Interviewer: A glutamine sits on a loop of our target, a DUF192 domain-containing protein from Actinomycetota, and a nanobody is modelled against it.

The target reads: MPWLLLEEKVLSSIEIGSNKSFVGQSIHSEGESEETQLVMSTKLIHTFGKVESMDFVFLDESFKILEIKTLAPSRIRFSPLKTKSIVKTNEGNALRWGVQADDILEIRS

The starting nanobody reads: QVQLQESGGGLVQAGESLRLSCAASGGTINDYAVGWFRQAPGKEREFVASIRAGSDRTYAMDFVKGRFTISRDNSKNTLYLQMNSLKPEDTAVYYCAAGSPYRNLRSVEEVDYWGQGTQVTVSS

This is the structural model for those sequences.
């Protein structure tokens, strides 16, 4: 339902995360949640329990991209300073979207 | 490790056109932000134009806007710079550059890989 955009271009549908989904361990949420999720920032990001690499797009409070990282399975990294939310998606999506640091993203319903 | 090789430079008269090519090897050009920089004698290397990885979005500096066109041919793994209406002040060594797909390629600090350069000389 919500859409992720860059300058009027639709990049993807996006699921808005909640506290209930921050662990991502529900059987009913495997793959059936959107490939692309917006979640609240944490100090650490990780890919434990994943079999494929994932792209992480780190956003400040204005939805400006701070950094983009791709993590192989079973990795852990620190989130950049000033991160307020994170777009999590399958590896390759950030490249396909053509997004870069300092781009300002938008979510529309 | 991507390697970049420029070609197409030379001596032209003001008002003429020239097309530069940058062949990439050891990597896929579409996986990088790629672009052109130039360095005139006695000056710092300056950004000219770039294309984002994975898309056709381009950016060019105002001093070349409307005259230079950057393009990429993924099937040939090659970056181009079409330079029209050349002026003597465009005289410089032109460098192909590649960097992270996720950062703007607009300054020398963002460049991970440089070509060897090709000389463009525009006589009046």
């Amino acid at each position: 339902m919500p859409w992720l955009l860059l300058e009027e271009k639709v990049l993807s549908s996006i699921e808005i995360g909640s506290n209930k989904s921050f662990v991502g361990q529900s059987i009913h949420s495997e793959g059936e949640s959107e490939e692309t999720q917006l979640v609240m920032s944490t100090k650490l990001i990780h890919t434990f329990g994943k079999v494929e690499s994932m792209d992480f797009v780190f956003l400040d409070e204005s939805f400006k991209i701070l950094e983009i990282k791709t993590l192989a399975p079973s990795r852990i990294r620190f989130s950049p300073l000033k991160t307020k939310s994170i777009v999590k998606t399958n590896e390759g999506n950030a490249l396909r979207w053509g997004v870069q640091a300092d781009d300002i993203l938008e979510i529309r319903s | 490790q991507v390697q970049l090789q420029e070609s197409g430079g030379g001596l032209v008269q003001a008002g003429e056109s020239l097309r530069l090519s940058c062949a990439a090897s050891g990597g896929t050009i579409n996986d990088y932000a790629v672009g052109w920089f130039r360095q005139a004698p006695g000056k710092e290397r300056e950004f000219v134009a770039s294309i984002r990885a994975g898309s056709d979005r381009t950016y060019a500096m105002d001093f070349v806007k409307g005259r230079f066109t950057i393009s990429r041919d993924n099937s040939k793994n090659t970056l181009y710079l079409q330079m029209n209406s050349l002026k003597p002040e465009d005289t410089a060594v032109y460098y192909c550059a590649a960097g992270s797909p996720y950062r703007n390629l607009r300054s020398v600090e963002e460049v991970d890989y440089w070509g060897q350069g090709t000389q463009v000389t525009v006589s009046s």

How do they meet?

Designer: That glutamine, the target's Gln100, lies just past a helical stretch from Ala94 to Trp97, and the nanobody approaches mainly through CDR2 and CDR3. Numbering is sequential along each chain. All structures and binding effects here come from computation rather than measurement.

Interviewer: Each trial mutates the running best nanobody, initially the starting design. Is the Arg57Gln variant predicted to hold the target more tightly?

Designer: Seemingly not; its grip loosens. Arg57, in CDR2, forms a salt bridge with the target's Glu7. Neutral glutamine cannot supply that charge, a likely cause, though the variant's position is uncertain.

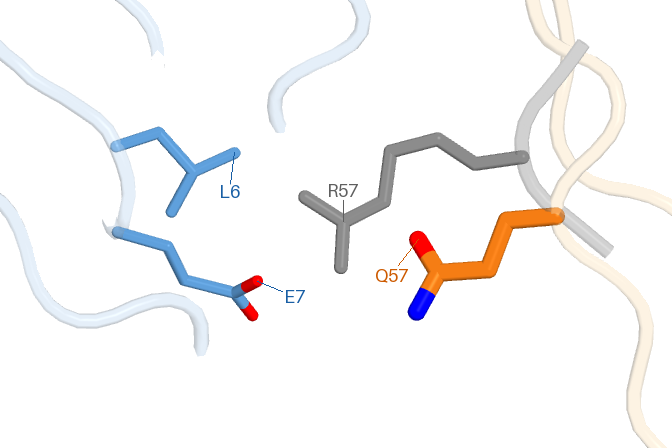
Arg57Gln near the target's Leu6 and Glu7, with the old side chain gray, the new one orange and target residues blue. Throughout, dashed lines are the polar contacts of just the one model drawn; the text counts only contacts that most of the models share.

Interviewer: Tell me whether Arg52Trp leaves predicted binding better or worse.

Designer: Far worse. This CDR2 arginine hydrogen-bonds to the target's Gly98 backbone and Gln100, rests against Gln100 and pairs with Asp103. Tryptophan gives no reliable arrangement; a rigid, uncharged ring probably cannot replace that polar network.

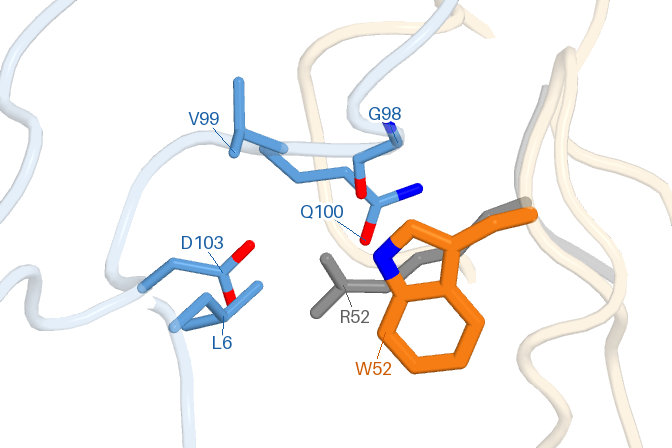
Arg52Trp with the target's Gly98, Gln100 and Asp103.

Interviewer: Is the Ser55Tyr variant a poorer binder in the predictions?

Designer: Yes, a poorer binder. Ser55, in CDR2, only brushes the target's Gly98. The variant cannot be placed with confidence, but tyrosine may be too large so close to the target's backbone.

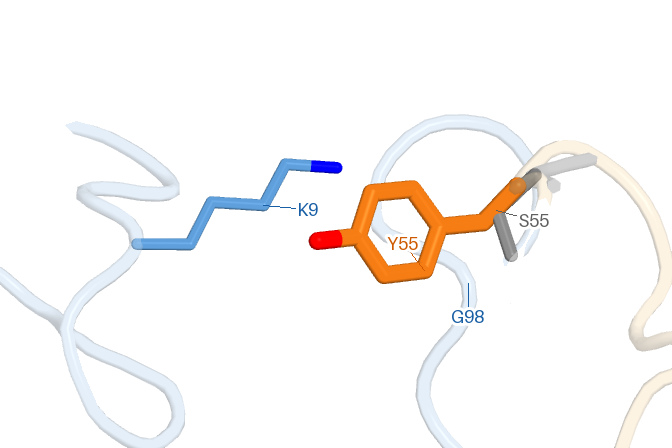
Ser55Tyr with the target's Lys9 and Gly98.

Interviewer: How's predicted binding affected by Tyr102Thr?

Designer: Very negatively. Tyr102, in CDR3, lies against the target's Ile68 and Ala94, while its backbone hydrogen-bonds to that of Ala101. The new complex is uncertain, but threonine is presumably too short to cover that nonpolar patch.

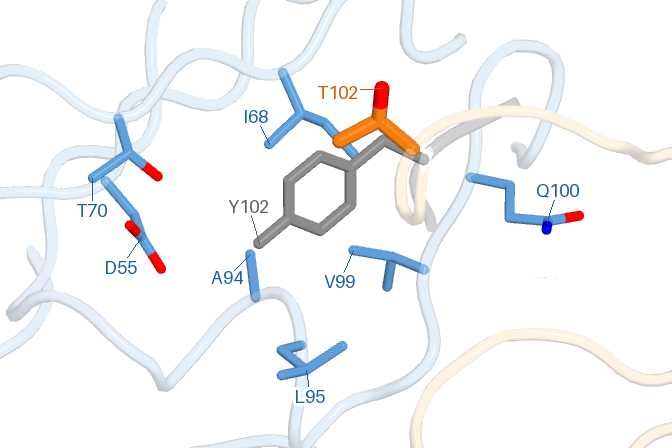
Tyr102Thr, overlaid on the earlier design's pose, with the target's Ile68 and Ala94.

Interviewer: Would you expect better or worse binding after Ala53Leu?

Designer: Worse, apparently. Ala53, in CDR2, grazes the target's Leu95 and Gly98. Leucine yields no dependable model, so crowding is only a guess.

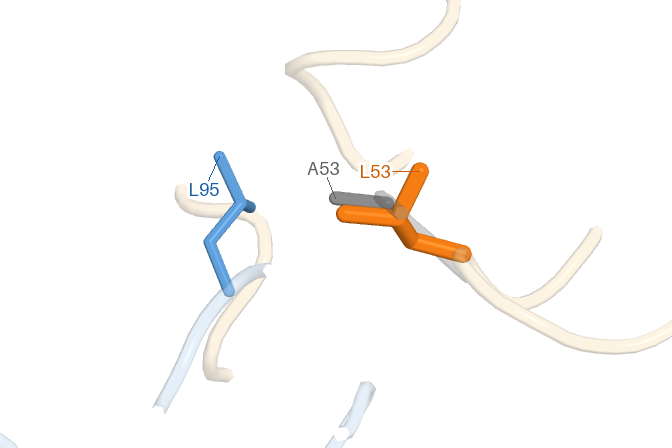
Ala53Leu beside the target's Leu95.

Interviewer: Does the Tyr102Trp variant have a tighter predicted hold?

Designer: Seemingly not; it loosens, though less than with threonine. Its placement is unresolved. A larger aromatic might retain some of tyrosine's contact with the target's Ile68 and Ala94 while fitting less neatly.

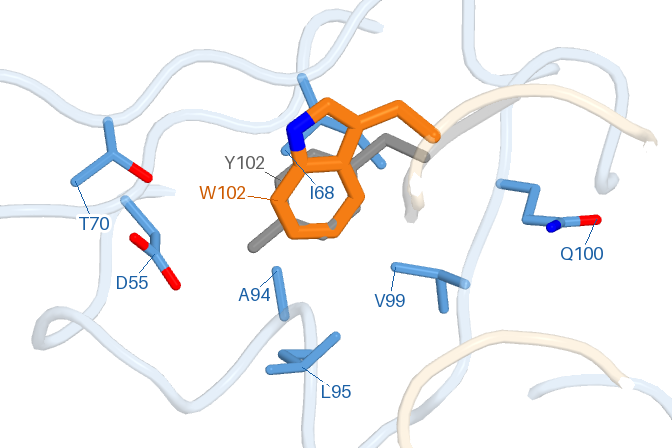
Tyr102Trp with the target's Ile68 and Ala94.

Interviewer: Tell me whether Tyr102Val should bind better or worse than the running best.

Designer: Much worse, with no trustworthy structure. Valine is nonpolar but short like threonine, which suggests that the target's Ile68 and Ala94 call for reach as well as hydrophobicity.

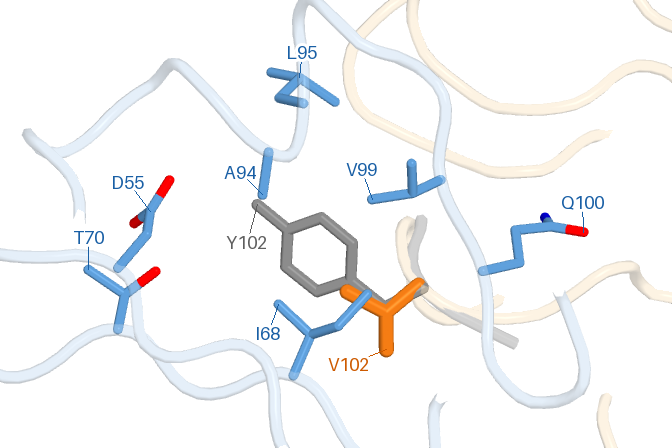
Tyr102Val, superimposed on the earlier design's pose, with the target's Ile68 and Ala94.

Interviewer: Is Arg103Leu predicted to make a poorer binder?

Designer: Yes, a far poorer one, and its position is unclear. Arg103, in CDR3, hydrogen-bonds to the target's Gln100 through its backbone. Leucine could do that too, so this contact doesn't explain the loss.

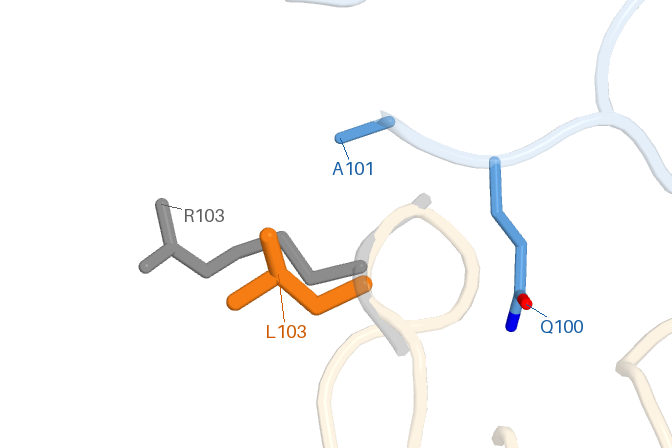
Arg103Leu with the target's Gln100 and Ala101.

Interviewer: How's modelled binding affected by Asp31Asn?

Designer: Positively. Asp31, in CDR1, hardly reaches the target's Leu95, whereas asparagine settles against it. A neutral amide is probably easier to hold beside a hydrocarbon side chain than a charged carboxylate is. This becomes the running best.

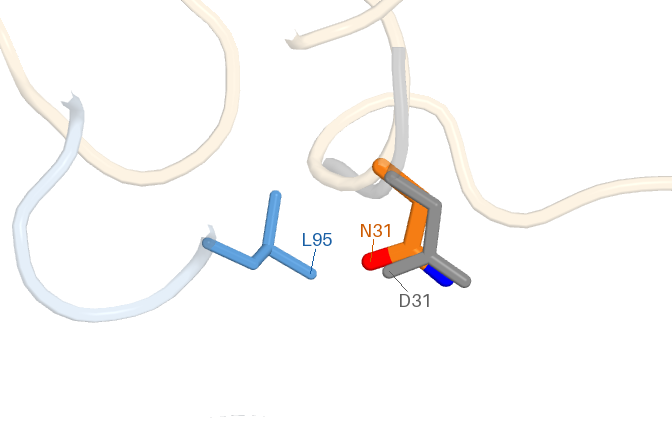
Asp31Asn beside the target's Leu95.

Interviewer: Would the nanobody bind better or worse after Pro101Ile?

Designer: Far worse, by prediction. Pro101, in CDR3, leans on the target's Leu95 and makes a backbone hydrogen bond to Gln100. Isoleucine is also nonpolar, yet gives no convincing arrangement. Proline's ring restricts the backbone and may keep this loop in shape.

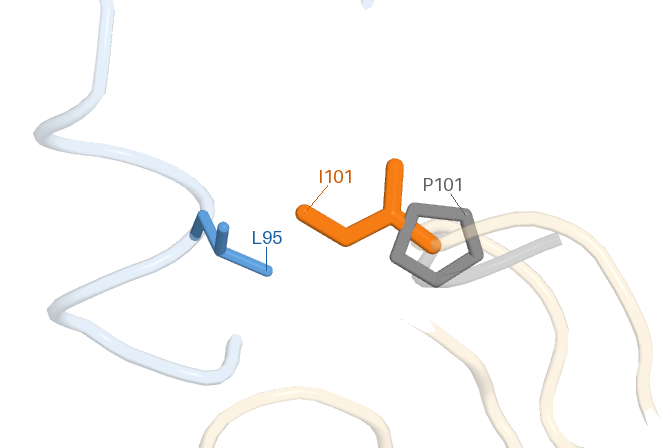
Pro101Ile, laid over the earlier design's pose, with the target's Leu95.

Interviewer: Does the Arg52Ala variant hold on more tightly in the model?

Designer: Seemingly not; its grip weakens. Alanine loses arginine's bonds and merely skims the target's Gln100. The nanobody's Arg57 takes over the target's Gly98 backbone and Asp103 but gives up Glu7, and our Pro101 loses its bond to Gln100. That partial substitution may explain why alanine costs less than tryptophan.

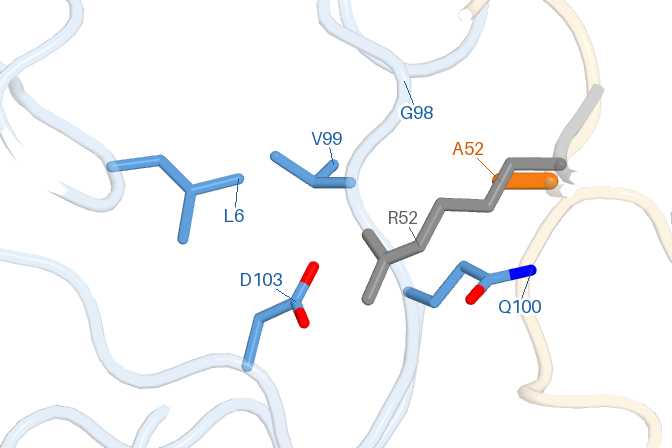
Arg52Ala with the target's Gly98, Gln100 and Asp103.

Interviewer: Tell me whether Ser55Val leaves computed binding better or worse.

Designer: Far better. Where serine makes only glancing contact with the target's Gly98, valine fits against it. Glycine has no side chain, so a compact nonpolar group can plausibly nestle against the backbone where tyrosine would crowd it. Val55 joins Asn31 in the running best.

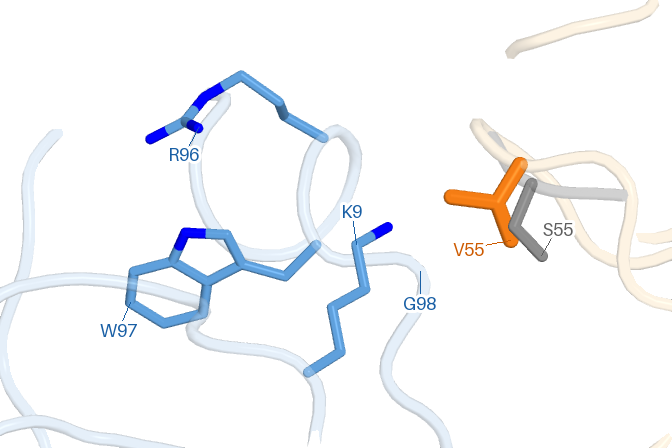
Ser55Val with the target's Arg96, Trp97 and Gly98.

Interviewer: Is the Asn30Gly variant expected to be a poorer binder?

Designer: No, a roughly equivalent one. Both residues at this CDR1 position scarcely meet the target's Leu95, so the side chain probably contributes little. The running best keeps Asn30.

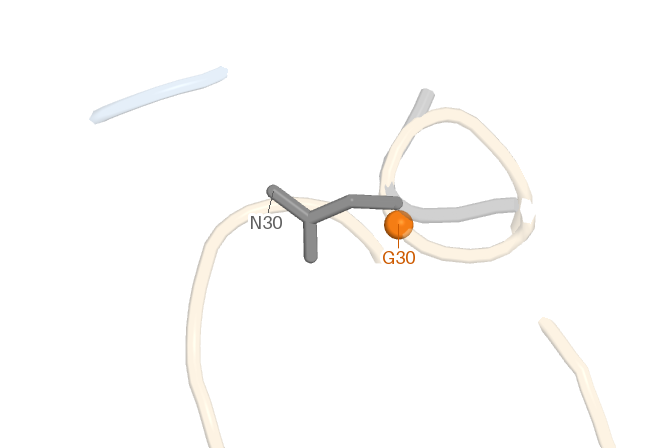
Asn30Gly, with no target residue close enough to be drawn.

Interviewer: How's predicted binding affected by Tyr102Glu?

Designer: Very negatively, and the complex is poorly defined. Glutamate would exchange the ring for a charge beside the target's nonpolar Ile68 and Ala94, likely an expensive place to shed water.

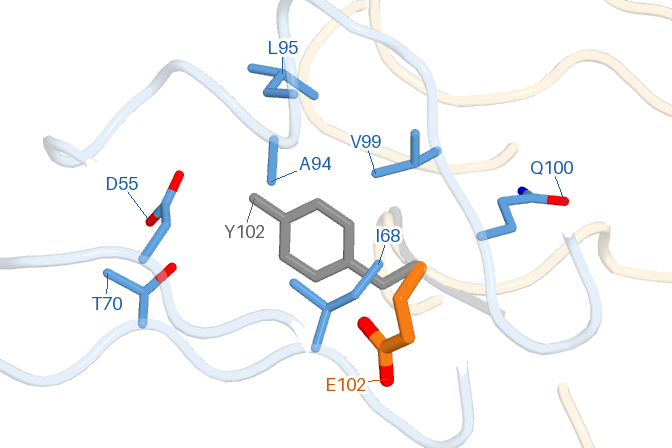
Tyr102Glu, overlaid on the earlier design's pose, with the target's Ile68 and Ala94.

Interviewer: Should binding be better or worse after Pro101Ser?

Designer: Much worse, apparently. In the running best's model, proline lightly contacts the target's Leu95, Val99 and Gln100. Serine keeps only the brush with Leu95, and the nanobody's Arg52 loses its hydrogen bond to Gln100. Since isoleucine also fares badly, loop shape seems likelier to matter than polarity.

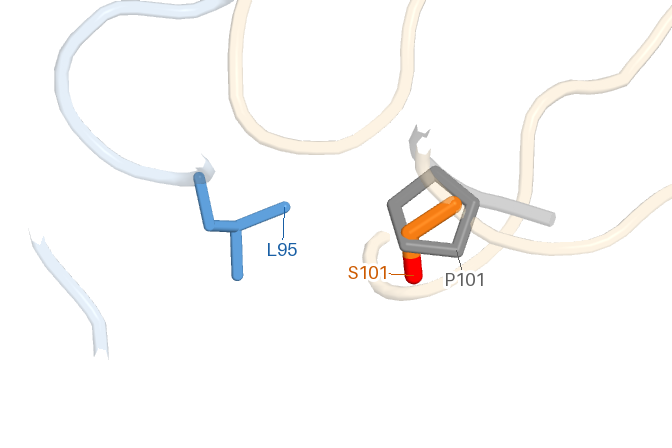
Pro101Ser beside the target's Leu95.

Interviewer: Is the Asn104Pro variant predicted to grip more tightly?

Designer: Seemingly yes. Asn104, in CDR3, skims the target's Gln100, Ala101 and Asp102. Proline presses against Gln100 and may also stiffen the loop. It is carried into the running best.

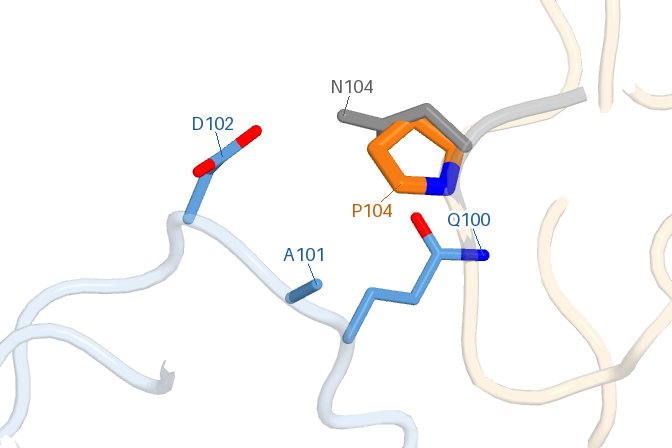
Asn104Pro with the target's Gln100, Ala101 and Asp102.

Interviewer: Tell me whether Val55Asn leaves predicted binding better or worse.

Designer: Worse. Asparagine replaces valine's packing with a hydrogen bond to the target's Gly98 backbone, and the nanobody's Asn31 and Pro101 gain closer contact with the target's Leu95. Those gains evidently don't compensate, perhaps because the amide must give up bonds to water. Val55 stays.

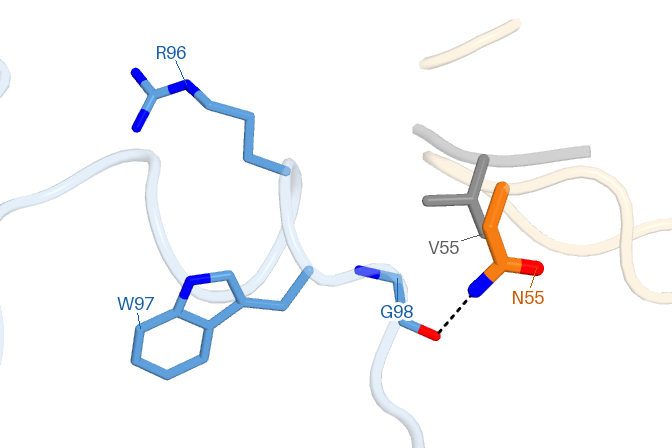
Val55Asn with the target's Arg96, Trp97 and Gly98.

Interviewer: Which design comes out best overall?

Designer: The one carrying Asp31Asn, Ser55Val and Asn104Pro. It is predicted to bind far better than the start, with a confidently modelled interface.

Its sequence is: QVQLQESGGGLVQAGESLRLSCAASGGTINNYAVGWFRQAPGKEREFVASIRAGVDRTYAMDFVKGRFTISRDNSKNTLYLQMNSLKPEDTAVYYCAAGSPYRPLRSVEEVDYWGQGTQVTVSS

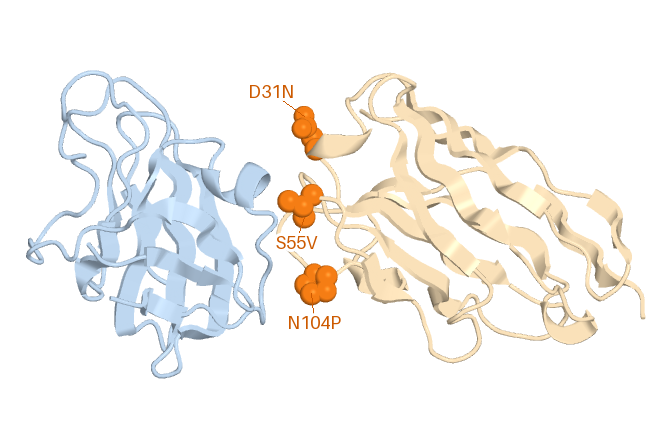
The whole final complex, with the target pale blue, the nanobody pale orange and side chains that differ from the start as orange spheres.

Interviewer: So what does this target want from a binder?

Designer: In CDR2, the predictions favor Arg52 for the target's Gly98, Gln100 and Asp103, and Arg57 for its Glu7. Position 53 does better staying small, and position 55 suits a compact nonpolar valine against the target's Gly98, rather than a polar or bulky group.

In CDR3, they favor Tyr102 across the target's Ile68 and Ala94, with its backbone bonded to Ala101. The nanobody's Pro101 and Arg103 offer backbone hydrogen bonds to the target's Gln100, and our Pro104 rests against that glutamine. In CDR1, neutral asparagine is preferred to aspartate at 31, although its contact with the target's Leu95 varies between models.

They argue against replacing the interface arginines or Pro101, and against a short, acidic or larger side chain at the nanobody's position 102.